The target is the bacterial enzyme 6-carboxy-5,6,7,8-tetrahydropterin synthase.

Target sequence: MIIYQHFTFDAAHFLPHVPEGHKCRNLHGHTYHLTLYITGDVLEQEGWILDFSDLKAIVAPVIGMLDHTLLNNIEGLENPTAELLATWIWKKVKPLLPGLKKIELKETPSSGVIYEGE

Starting minibinder: GLREAKELMDYFAEQALQTDDLDEVPNIGKAADVLFYQMFGGLEEREYRRLQQRGFLYLISQLPPDKRRILERWARDHGIIN

Backbone model:
Amino acid sequence: MIIYQHFTFDAAHFLPHVPEGHKCRNLHGHTYHLTLYITGDVLEQEGWILDFSDLKAIVAPVIGMLDHTLLNNIEGLENPTAELLATWIWKKVKPLLPGLKKIELKETPSSGVIYEGE
Amino acid sequence: GLREAKELMDYFAEQALQTDDLDEVPNIGKAADVLFYQMFGGLEEREYRRLQQRGFLYLISQLPPDKRRILERWARDHGIIN
């Protein structure tokens, strides 16, 4: 059994290591779409793996670190590609949600990263 | 204040003028909004909104007609201007 929850945040970034003249080297912004996939035992009394309200409350501080920021100013995100951002998010969330199985991070409606941890 | 807001928007106007891709204009608007919030988000809400609107109108005024229409629409859709 896997549950999922969607989040969004707005952030700006630039990619300092792409070739000169590449558009991503310039400062630009995205609305990121983050989906967390969580597994666990279905609790006999409640009938859920966890309360979605608790899930949102646990993740909200991590979203708050990212929302309305220049990602390049965050320690560990100096080169904020979608892949490295997804890894950073995993490292912040996994200790808080041990059942975290997968992250999906979309930079555009049609493109993103799936990260399943190590 | 307004001077710092105009300096920020001059930077984003330059970025918008340099791009050949009209689809990048909303992304530039998003970056401008994010950084504006980082600089001025501590202001009282009414003052923040007034400065934000003036800053974005200033940014929009520097653009050629095609980019101006795109960013103006984007700013209206996001409640930044009327």

All structures and binding effects here were computed rather than measured, and the predictions may be mistaken.

The first mutant carried Tyr37Gln, in the binder's second helix, and its predicted affinity was essentially unchanged. Tyrosine had rested against the target's His68. Glutamine kept that contact and added a hydrogen bond, perhaps making up for the lost ring. The starting design remained the parent, the best design so far.

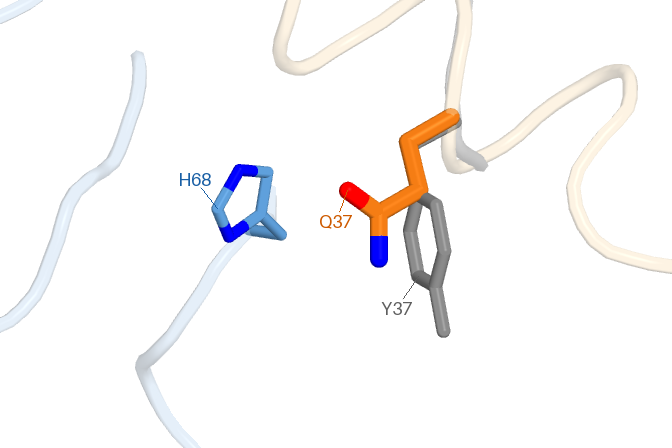
Tyr37Gln beside the target's His68, with the old side chain in gray, the new one in orange and target residues in blue. In every panel, a dashed line is a polar contact in that particular model; some don't hold up in repeat predictions, and the text doesn't count them.

With Asn27Gly and Tyr37Asp, both in helix 2, the binder was predicted to bind more weakly. The parent's Asn27 had made a backbone hydrogen bond with the target's Gly29, and Tyr37 had touched its His68. The mutant had no reliable bound position. Glycine may have loosened the helix, or aspartate may have covered the histidine poorly.

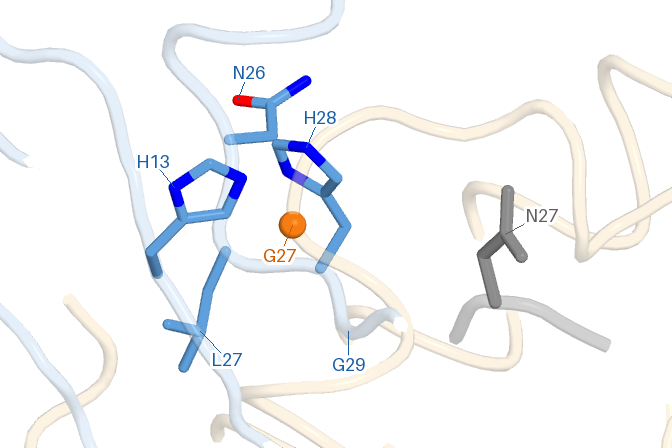
Asn27Gly, overlaid on the parent's pose, near the target's His13 and Asn26 through Gly29.

Asp33Asn, Leu35Tyr and Tyr37Phe, all in helix 2, also decreased predicted affinity. Asp33 had only grazed the target's His68, and Leu35 its Leu27 and Leu70, while Tyr37 lay against His68. The mutant could not be placed with confidence, so the contacts offered no explanation.

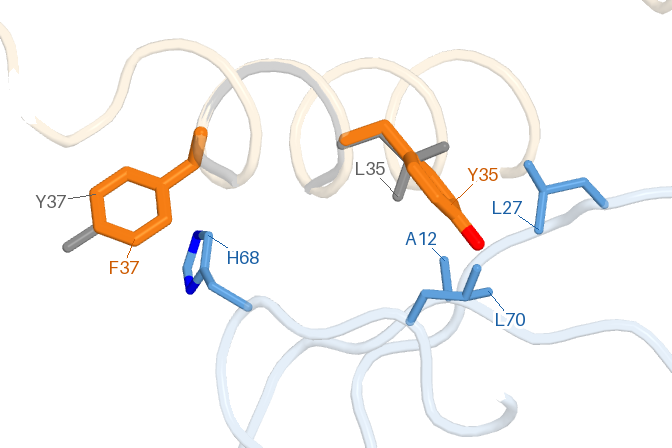
Leu35Tyr and Tyr37Phe, overlaid on the parent's pose, with the target's Ala12, Leu27, His68 and Leu70.

A mutant combining Phe12Trp in helix 1 with Lys30Arg and Ala31Leu in helix 2 was predicted to bind more weakly. In the parent, Phe12 touched the target's Leu27, Lys30 formed a salt bridge with its Asp10, and Ala31 sat against its His28. Each replacement added bulk, so crowding was plausible, though the mutant's pose was too uncertain to tell.

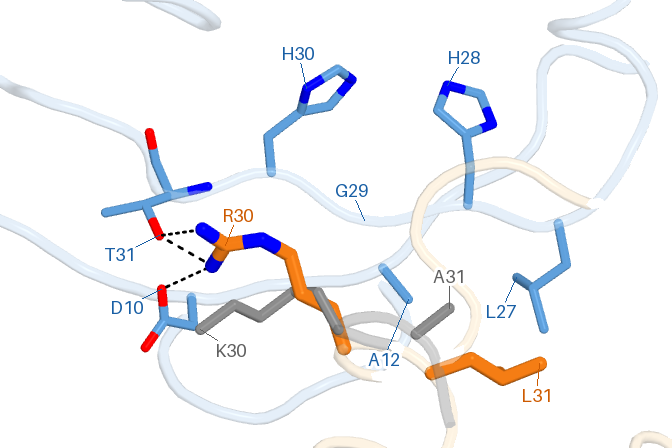
Lys30Arg and Ala31Leu with the target's Asp10, Ala12 and Leu27 through Thr31.

Glu14Arg and Lys30Ile together increased predicted affinity greatly. Position 14, in helix 1, made no lasting contact with either side chain. Ile30 gave up the salt bridge but still lay against the target's Asp10, Gly29 and His30, and a compact hydrophobic group may have suited these strands better than a flexible, charged one. The binder's Gln15 also reached the target's Asn26, and Gln38 hydrogen-bonded to the backbone of the target's His68. Neither replacement was tested alone, and both passed into the new parent.

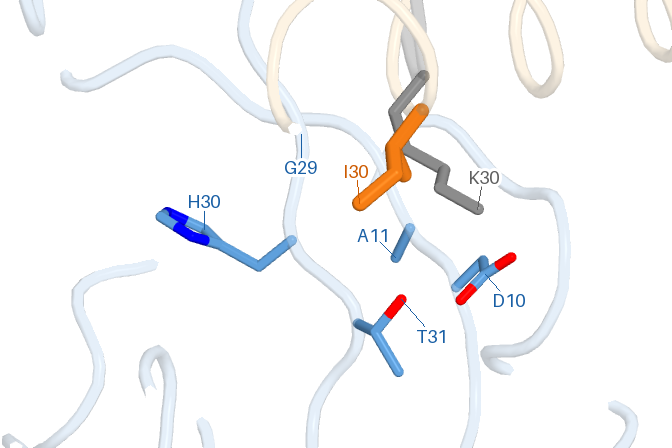
Lys30Ile against the target's Asp10, Ala11, Gly29, His30 and Thr31.

The mutant with Glu24Phe, in helix 2, was predicted to bind much more tightly. Glu24 had formed a salt bridge with the target's Lys23 in the starting design, but hardly reached it in the parent. Phenylalanine settled against both Lys23 and the target's His28, probably because a flat, nonpolar ring can cover a lysine's hydrocarbon stem and a histidine's ring. The binder's Asn27 also gained hydrogen bonds to the target's Gly29 backbone and His30. This mutant became the parent.

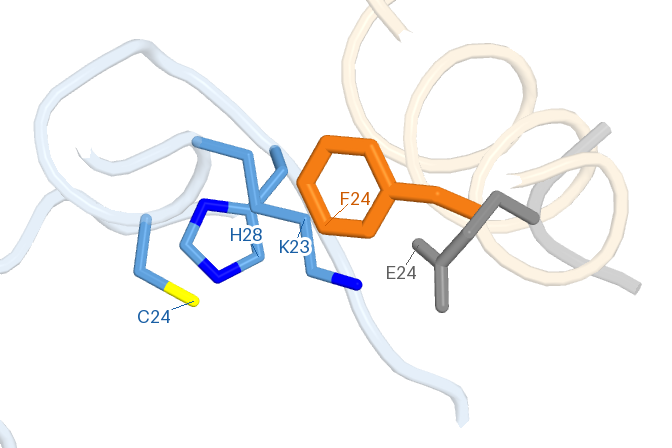
Glu24Phe beside the target's Lys23, Cys24 and His28.

Phe12Met and Ile30Leu left predicted affinity about where it was. Met12 still touched the target's Leu27, and Leu30 still covered its Asp10, Gly29 and His30. Nearby contacts were traded, with the binder's Phe24 reaching the target's Cys24 while Gln38 lost its hydrogen bond. Both positions seemed to tolerate another hydrophobic side chain, and the parent was kept.

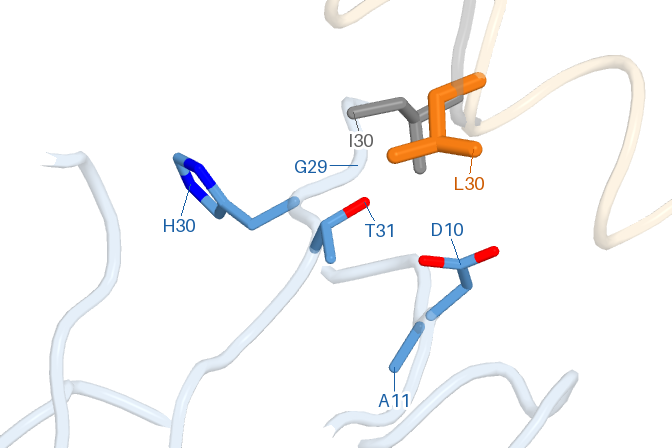
Ile30Leu with the target's Asp10, Ala11, Gly29, His30 and Thr31.

Predicted affinity decreased sharply with Gln15Asn in helix 1 and Val34Trp in helix 2. The shorter Asn15 still touched the target's Asn26 but lacked glutamine's hydrogen bond to it. Val34 had nestled among the target's Asp10, Ala11, Ala12, His68 and Thr69. Tryptophan lost Asp10, Ala11 and His68 and reached Leu27 and Leu70 instead, while the binder's Asn27 lost its recently gained hydrogen bonds. The large ring may have pushed the helix out of place, although its effect was not isolated.

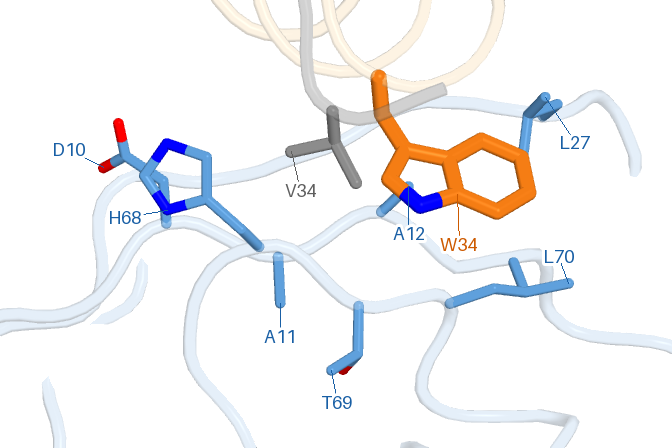
Val34Trp among the target's Asp10, Ala11, Ala12, Leu27, His68, Thr69 and Leu70.

With Met39Gln, Gln52Arg and His78Lys, the binder was predicted to bind more tightly. Positions 39 and 52, in helices 2 and 3, had no persistent target contact before or after. Neither had His78 in helix 4, but the longer, positively charged lysine formed a salt bridge with the target's Asp10. The binder's Ala31 also gained contact with the target's Leu27. The salt bridge was an appealing explanation, but the replacements were only tested together. All three entered the new parent.

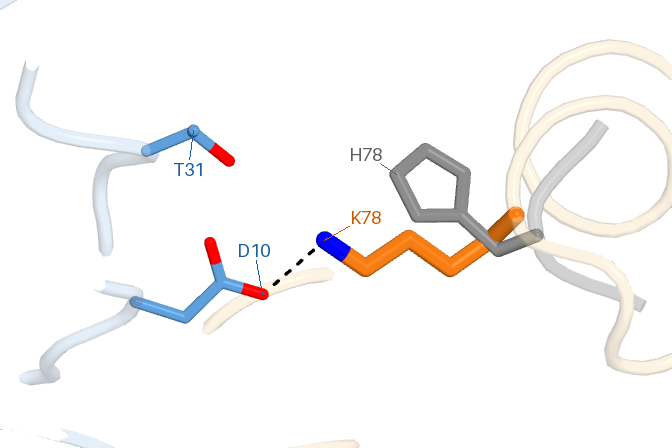
His78Lys with the target's Asp10 and Thr31.

Asp77Ala, in helix 4, made no appreciable difference to predicted affinity. Neither side chain held a contact with the target, so there was apparently little to gain or lose. The replacement was not kept.

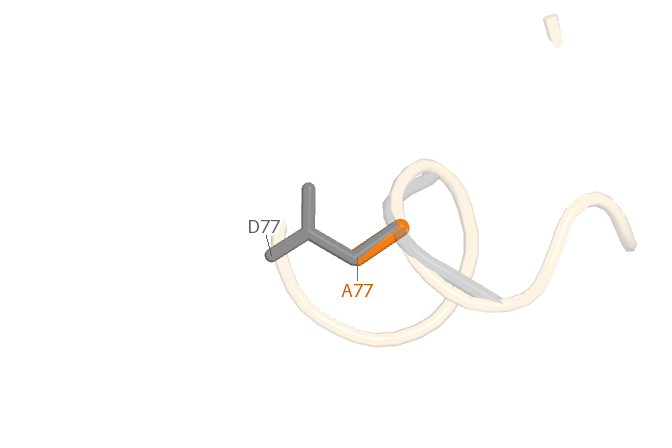
Asp77Ala, with no target residue near enough to draw.

A mutant with Gln15Arg and Glu45Arg was predicted to bind about as tightly as the parent. Arg15 lay against the target's Asn26, as glutamine had, and position 45 in helix 3 stayed clear of the target. The added positive charges found no new partner, and the parent stood.

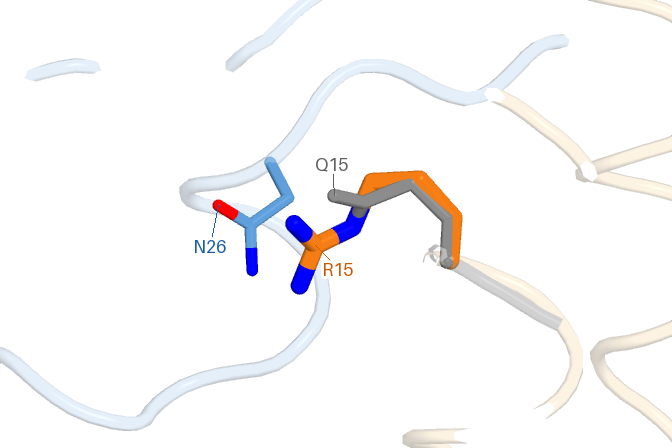
Gln15Arg beside the target's Asn26.

Phe24Glu and Ile30Val produced a large decrease in predicted affinity. Val30 kept isoleucine's contacts, but Glu24 lost the ring's hold on the target's Lys23 and His28. The salt bridge from the binder's loop residue Asp21 to Lys23 disappeared too, as did the hydrogen bonds Asn27 had gained. This largely mirrored Glu24Phe, suggesting that the missing ring was the main cost.

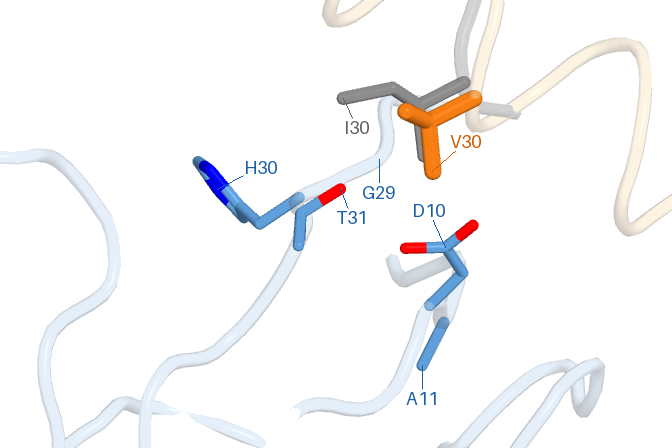
Ile30Val with the target's Asp10, Ala11, Gly29, His30 and Thr31.

The pairing of Phe24Tyr and Ile30Lys was predicted to bind far more weakly. Tyr24 preserved the ring's contacts and added a hydrogen bond to the backbone of the target's Lys23. Lys30 touched the target's Gly29 and His30 but left its Asp10, without restoring the original salt bridge. The binder's Ala31 and Leu35 also came away from the target's Leu27. Lysine looked the likelier cause, given the earlier gain when it was replaced, but a cost from tyrosine's hydroxyl could not be excluded.

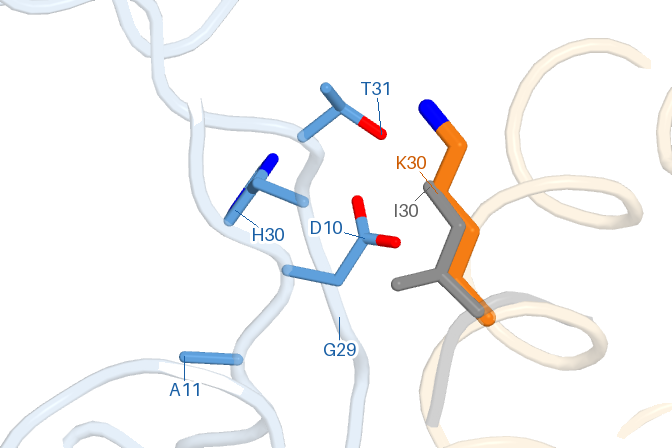
Ile30Lys near the target's Asp10, Ala11, Gly29, His30 and Thr31.

On its own, Gln15Arg left predicted affinity unchanged. Arginine again took over glutamine's contact with the target's Asn26, suggesting that either long, polar side chain could serve here. The parent kept its glutamine.

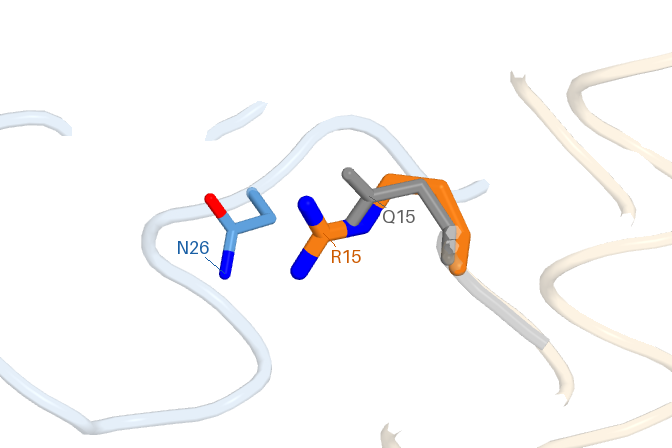
Gln15Arg next to the target's Asn26.

Predicted affinity decreased steeply with Phe24Ala, Ala31His and Leu35Gly, all in helix 2. In the parent, these positions together covered the target's Lys23, Leu27 and His28. The mutant had no dependable pose. It had shed two hydrophobic side chains, gained a helix-weakening glycine and put a ring where alanine had fitted, and any of these might have mattered.

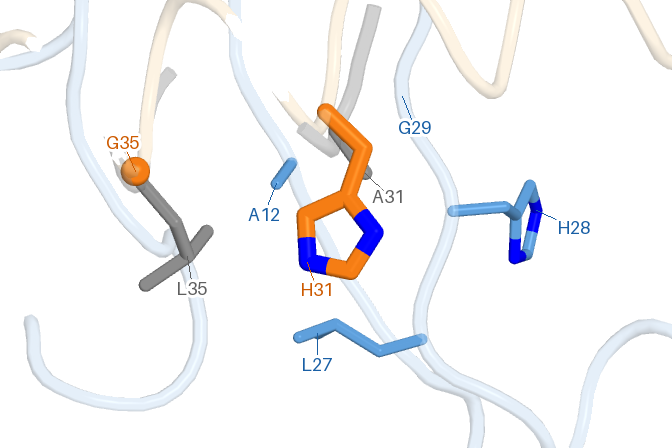
Ala31His and Leu35Gly with the target's Ala12, Leu27, His28 and Gly29.

The mutant carrying Tyr11Val in helix 1 and Phe24Gln was predicted to bind more weakly. Valine no longer reached the target's Leu27 as tyrosine had, and Gln24 left its His28 and only brushed its Lys23. As with glutamate at position 24, the binder's Asn27 lost hydrogen bonds to the target's Gly29 and His30. New ones from the binder's Gln15 and Lys78 apparently did not make up for the two rings.

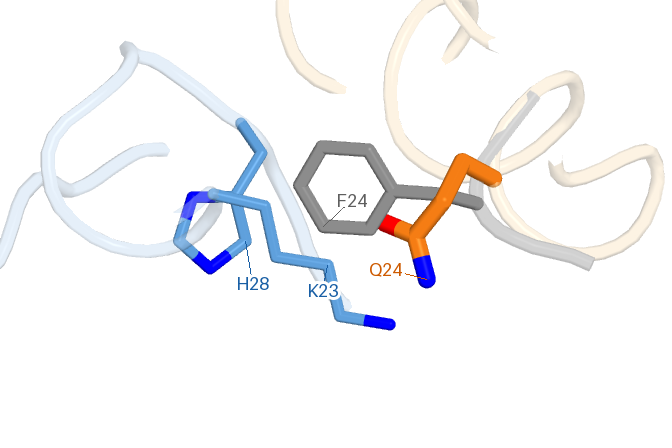
Phe24Gln near the target's Lys23 and His28.

Ala31Leu with Val34Glu decreased predicted affinity greatly. Ala31 had fitted against the target's Leu27 and His28, and Val34 between its Asp10 to Ala12 strand and its His68 and Thr69. No convincing pose emerged for the mutant. Leucine may have been too large, and glutamate would have brought a negative charge into a snug site beside Asp10.

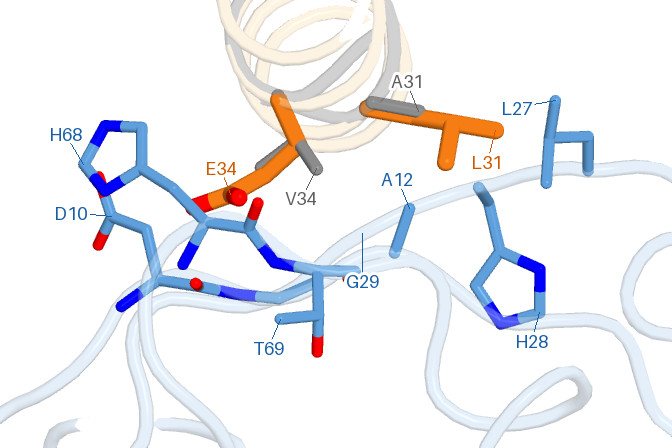
Val34Glu and Ala31Leu, overlaid on the parent's pose, with the target's Asp10 through Ala12, Leu27 through Gly29, His68 and Thr69.

With Gln15Lys and Ile30Val, predicted affinity held steady, and the parent was retained. Lys15 only skimmed the target's Asn26, and the binder's Tyr11 lost contact with the target's Leu27, while Lys78 gained a hydrogen bond to the target's Thr31. Val30 again kept isoleucine's contacts. Its tolerance here strengthened the case that Phe24Glu had caused the earlier drop.

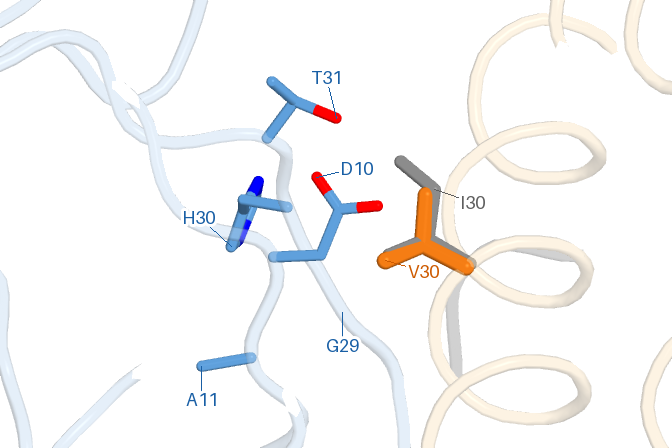
Ile30Val against the target's Asp10, Ala11, Gly29, His30 and Thr31.

The best design overall carried Glu14Arg, Glu24Phe, Lys30Ile, Met39Gln, Gln52Arg and His78Lys. It had a confidently modelled interface and was predicted to bind much more tightly than the starting design.

Final minibinder: GLREAKELMDYFARQALQTDDLDFVPNIGIAADVLFYQQFGGLEEREYRRLRQRGFLYLISQLPPDKRRILERWARDKGIIN

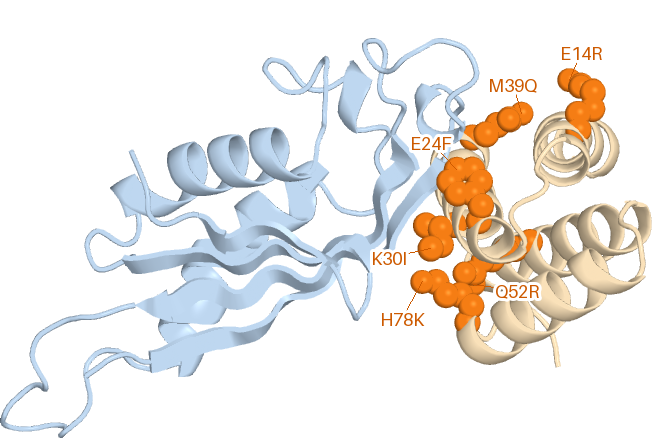
The final complex, with the target in pale blue, the binder in pale orange and side chains that differ from the start as orange spheres.

The predictions favored an interface carried by the binder's second helix. The clearest preference was for phenylalanine at position 24, against the target's Lys23 and His28. Position 30 suited an aliphatic side chain over the target's Asp10, Gly29 and His30, with leucine and valine appearing to serve as well as isoleucine. Asn27 supplied hydrogen bonds to the target's Gly29 and His30, while small, nonpolar Ala31 and Val34 fitted the close-packed center.

Around that core, the favored design covered the target's Leu27 with Tyr11, Phe12 and Leu35, met its His68 with Tyr37 and Gln38, and paired Lys78 with its Asp10. Positions 12, 15, 37 and 77 tolerated some variation.

The predictions argued against glutamate, glutamine or alanine at position 24, positive charge at 30, larger or charged side chains at 31 and 34, and glycine within helix 2, although most of these warnings came from mutants with several replacements. On this target, close nonpolar packing generally appeared to count for more than an extra hydrogen bond.